# Minibinder variants against a Bacillales ketosteroid isomerase-like protein

The target is a ketosteroid isomerase-like protein from Bacillales.

Target sequence: MTNFETLSQYIDATNSHLFTNVQSFIHDNAVFLFQEKCYKGIQEIRDYFDNTWSLIKDEDYRIDNIQWLSILDESALCIYNYHWSGFYKGEKVSGSGKATNAFLKTDGCWKIIHEHLTPLN

Starting binder: SEEDKRELLEEFKEEVEEMLETMENLLELYKDEEIEELIEALEEFLEFIKMVIELGADELAEEVEERMEEMFKKVIKIIVKFNR

All structures and binding effects described here come from computation, not measurement.

1. In the I76V mutant, recognition of the target is predicted to be about the same as in the starting design. The swap shortens a helix 3 side chain, trading contact with target E91 for target Y88, while binder N83 picks up target Y48 and I56. These changes bring no clear gain, so the start remains the incumbent.

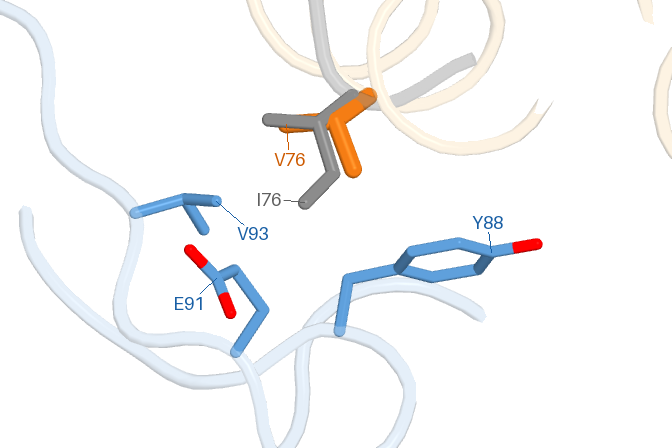
I76V with target Y88, E91 and V93; close-ups show the old side chain in gray, the new one in orange and target residues in blue. Here and below, any dashes link polar atoms that lie close in one sampled model; the text follows the consensus of the predictions, so the two can differ.

2. Set against the incumbent, the F82P mutant has far inferior predicted binding. Binder F82, late in helix 3, only grazes target Q35, yet the mutant cannot be placed reliably on the target. Proline may distort the helix, though loss of the aromatic ring could also be responsible.

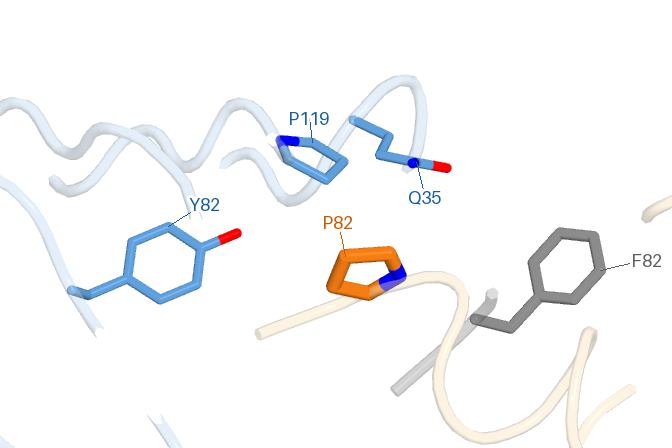
F82P with target Q35, Y82 and P119.

3. If the binder undergoes I79L, its complex is expected to form less readily. Both isomers lie against target Y88 from helix 3, so the contacts do not explain the loss. The branching of isoleucine may simply fit better.

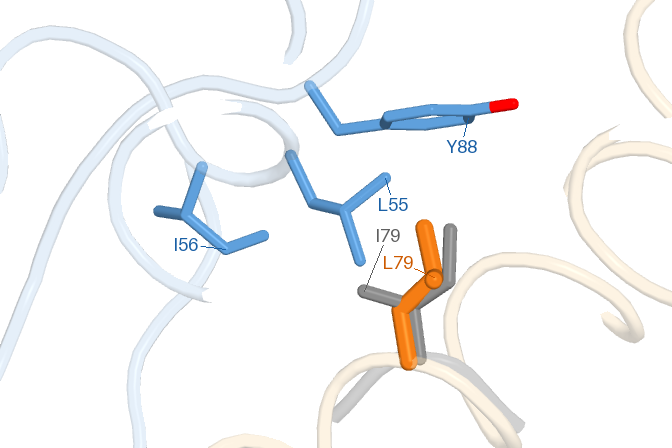
I79L with target L55, I56 and Y88.

4. For the binder carrying F82L, modelled association is strongly disfavored relative to the incumbent. The light touch on target Q35 gives way to a model with no dependable binding mode. Leucine suits helices, so the missing ring becomes a plausible common cause for this result and the proline one.

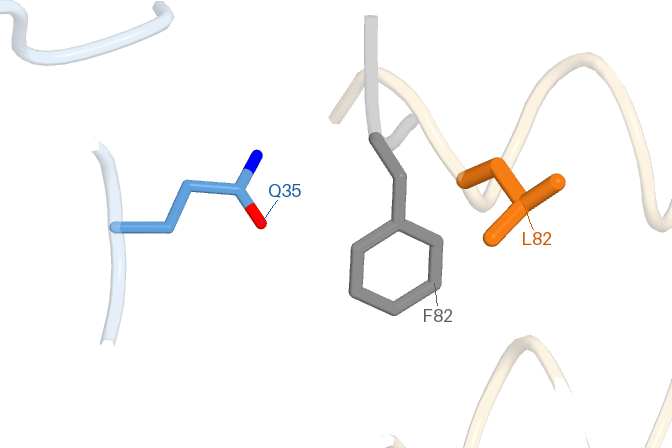
F82L laid onto the earlier design's pose, with target Q35.

5. The interaction made by the F72L mutant is predicted to gain strength over the incumbent. Leucine keeps this helix 3 position against target Y88, K89 and E91, while in helix 1 binder M19 gains target K89 and binder T22 gains target L55. The smaller side chain may let that helix settle closer. F72L is carried forward.

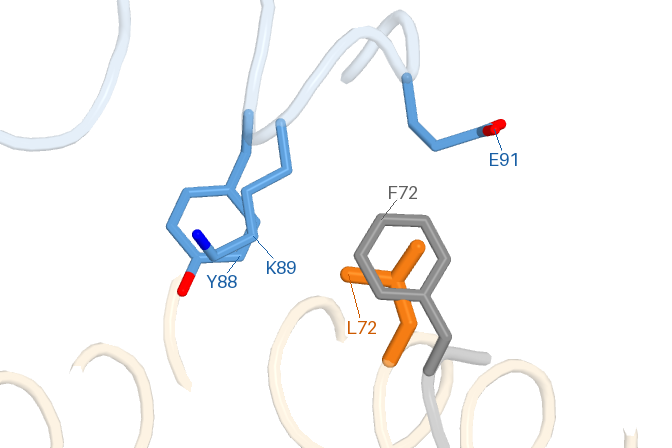
F72L with target Y88, K89 and E91.

6. Computationally, the binder carrying K81E binds very unfavorably compared with the F72L incumbent. Binder K81, in helix 3, has a backbone hydrogen bond with target Q35, whereas the mutant's placement is uncertain. Charge reversal may be the cause, but a backbone contact alone does not account for it.

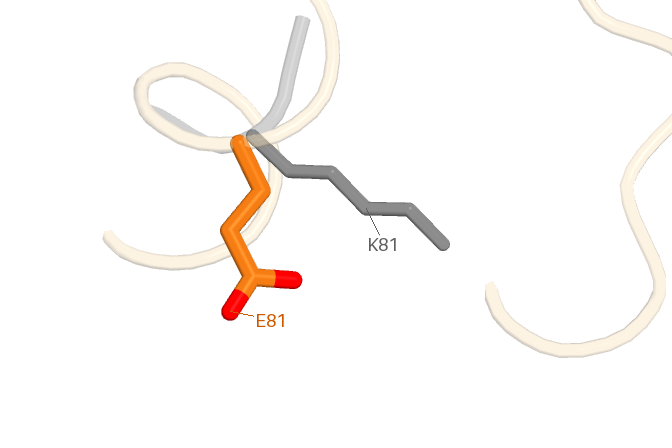
K81E laid onto the earlier design's pose, with no target residue near enough to draw.

7. In the N83D mutant, predicted recognition is far poorer. Binder N83, in the terminal loop, hydrogen bonds to target E59 and also contacts target Q35, I56 and W84. Aspartate keeps target W84 and finds hydrogen bonds with target Y48 and T52, but puts a negative charge beside E59. That repulsion probably outweighs the new bonds.

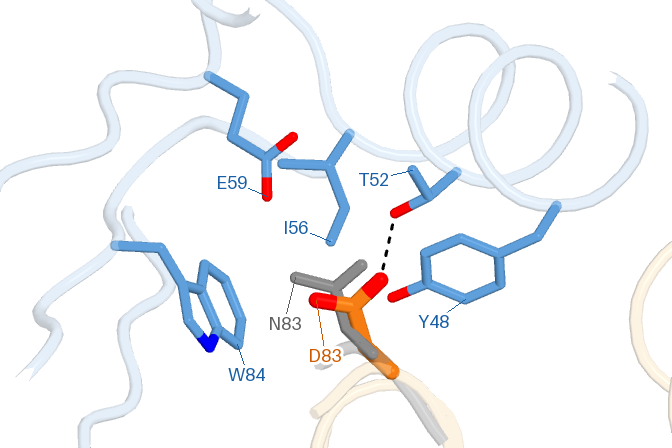
N83D with target Y48, T52, I56, E59 and W84.

8. When the L29V mutant is set against the incumbent, its computed binding is essentially indistinguishable. At this helix 1 position, a backbone hydrogen bond with target K37 gives way to packing against the same residue. Either aliphatic side chain seems acceptable, and the incumbent keeps L29.

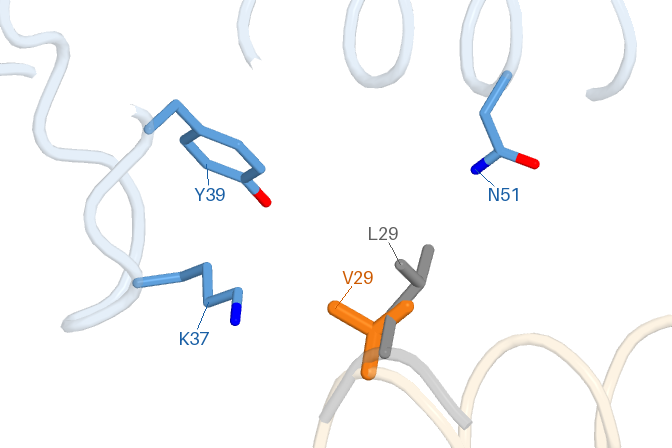
L29V with target K37, Y39 and N51.

9. With the V75W swap, the complex is expected to form much less readily. Binder V75 rests against target Y88 from helix 3, and no trustworthy arrangement emerges with tryptophan. The indole is probably too large for the space valine fills.

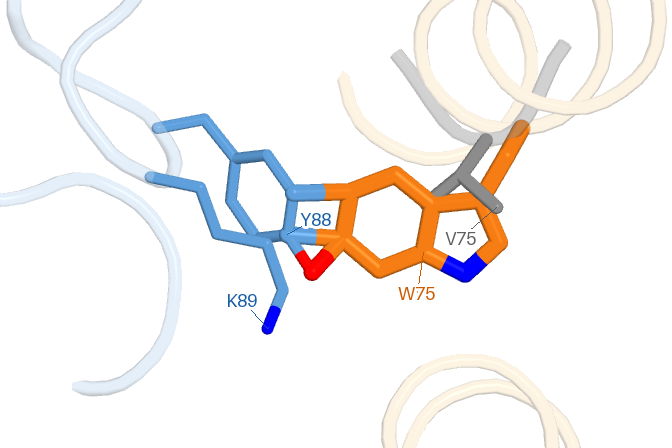
V75W with target Y88 and K89.

10. For the binder carrying F82Y, predicted association is on par with the incumbent. Phenylalanine skims target Q35 and Y48, and tyrosine skims target F34 and Q35. Tolerance of tyrosine, but not leucine or proline, suggests that an aromatic ring matters here, perhaps to support the binder's own structure. The swap is not kept.

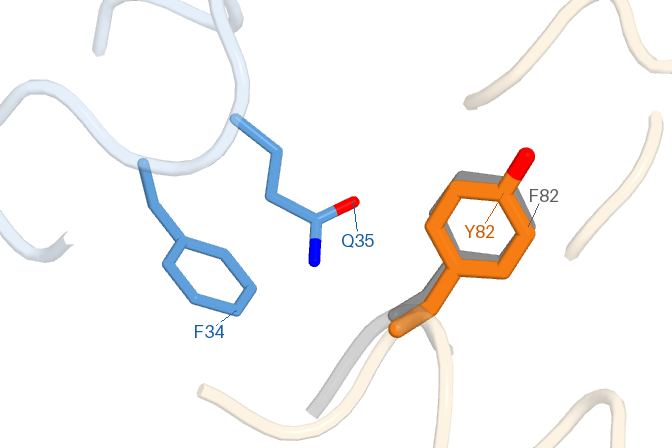
F82Y with target F34 and Q35.

11. The modelled interaction of the R84Q mutant loses much of the incumbent's strength. The binder's terminal arginine forms a salt bridge with target E59 and lies among target Y48, F49, Y61 and L117. Glutamine gives these up and contacts target P119 instead, suggesting that the site rewards arginine's reach and positive charge.

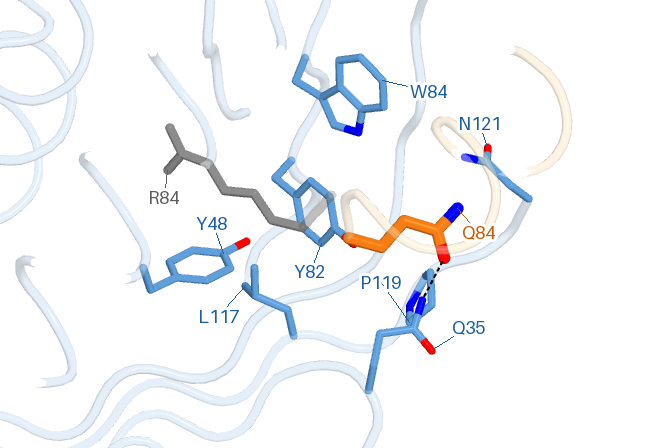
R84Q with target residues including Y48, W84, L117 and P119.

12. Computationally, the T22I mutant binds unfavorably compared with the incumbent. Isoleucine retains threonine's contact with target L55 and adds target Y88, but binder R84 loses its hold on target Y48 and F49. The extra packing in helix 1 may not repay that loss at the terminus.

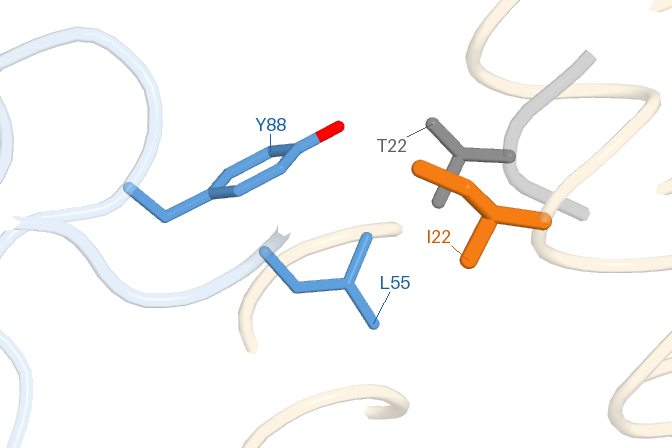
T22I with target L55 and Y88.

13. In the K81F mutant, recognition is predicted to be poorer. The backbone hydrogen bond with target Q35 survives and the ring meets target N121, but binder R84 again loses target Y48 and F49. A loss with a neutral residue and a larger one with an acid fit a preference for positive charge at binder position 81.

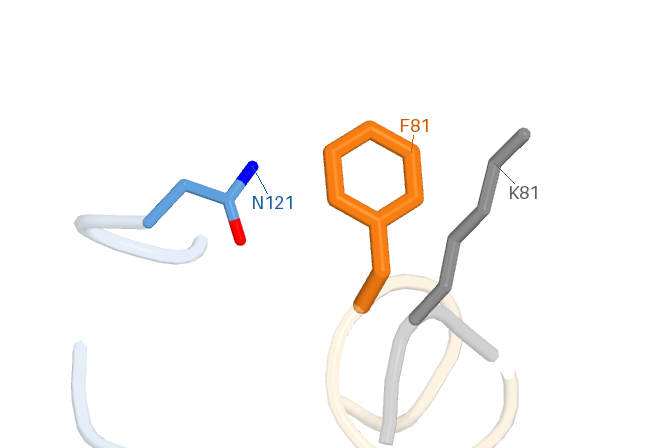
K81F with target N121.

14. Set against the incumbent, the T22D mutant shows superior predicted binding. Aspartate stays against target L55 and both touches and hydrogen bonds to target Y88, while binder L29 gains target N51. Isoleucine also reaches that tyrosine without helping, so the hydrogen bond is the likelier source of the gain. T22D joins F72L in the incumbent.

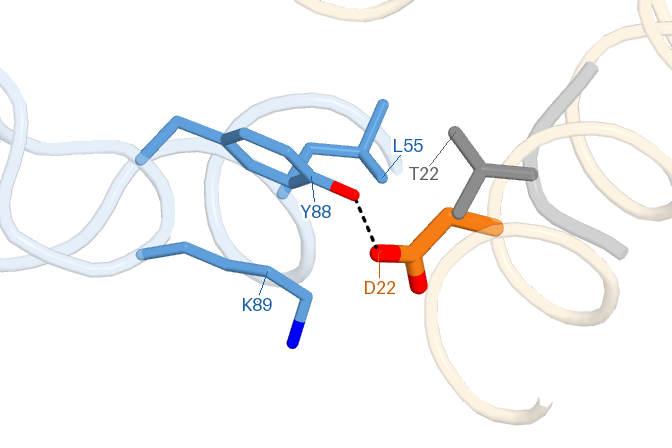
T22D with target L55, Y88 and K89.

15. If the binder undergoes N83H, its complex is expected to form more readily. Histidine keeps the hydrogen bond to target E59 and nestles against target T52, I56, E59 and W84, and binder R84 adds packing with E59. The ring's broader surface appears to outweigh the binder's lost hydrogen bonds with target Q35, T52, K37 and Y39. N83H is carried forward.

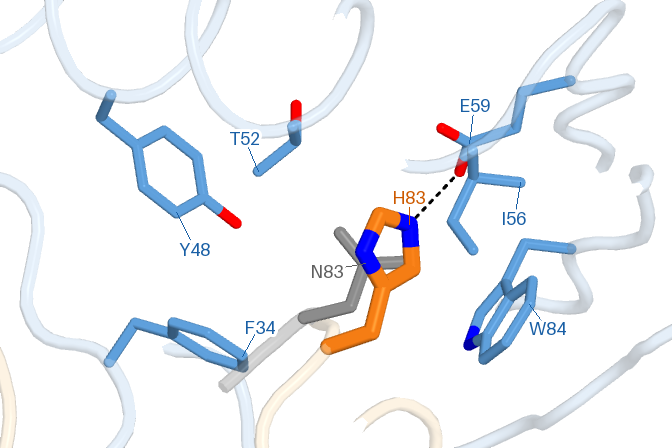
N83H with target residues including T52, I56, E59 and W84.

16. For the binder carrying I76N, computed association is disfavored relative to the incumbent. Isoleucine spans target E91 and V93, whereas asparagine touches only V93, and binder R84 loses its packing with target E59. Since valine is tolerated in the starting design, polarity seems a likelier problem than size. The swap is dropped.

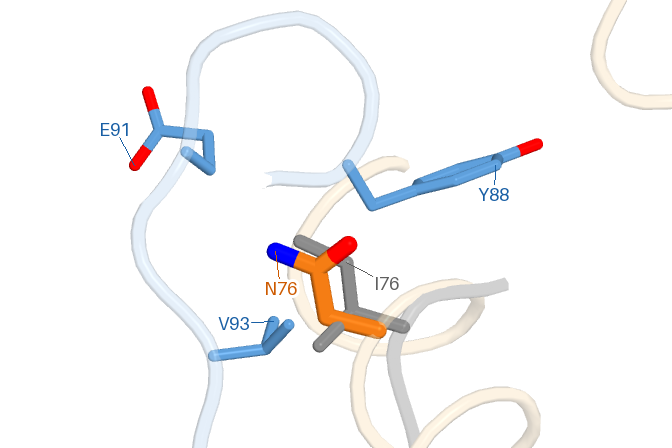
I76N with target Y88, E91 and V93.

The best design overall carries T22D, F72L and N83H. It is predicted to bind far better than the start, and its interface is modelled with confidence.

Final binder: SEEDKRELLEEFKEEVEEMLEDMENLLELYKDEEIEELIEALEEFLEFIKMVIELGADELAEEVEERMEEMLKKVIKIIVKFHR

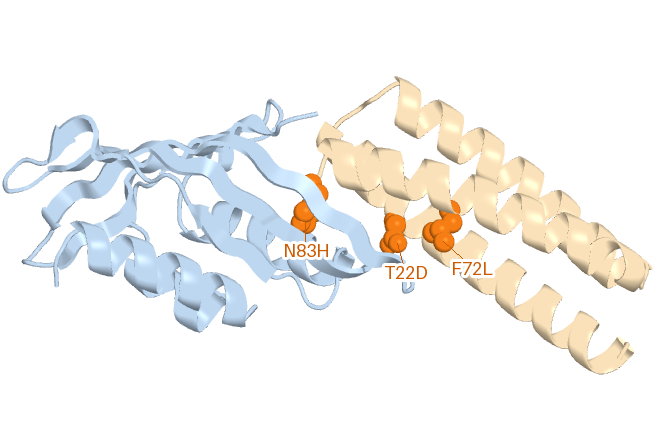
The final complex, with the target in pale blue, the binder in pale orange and the side chains changed by T22D, F72L and N83H as orange spheres.

The predictions favor a binder that covers two patches. Around target Y88, they favor compact aliphatic side chains on helix 3: leucine at binder position 72, valine at 75, isoleucine or perhaps valine at 76, and isoleucine at 79. Helix 1 adds a hydrogen bond from binder D22 to that tyrosine. Binder E18 and M19 engage target K89, though neither is varied here.

Around target E59 and W84, the predictions favor a hydrogen bond donor at binder position 83, with histidine the best tried, and arginine at 84 to pair with the acid and lie along nearby aromatic rings. Just before these, they favor lysine at 81 and an aromatic ring at 82, despite that ring's scant contact with the target. On the binder, they disfavor acids at 81 or 83, phenylalanine at 81, glutamine at 84, great bulk at 75, asparagine at 76, leucine at 79 and isoleucine at 22.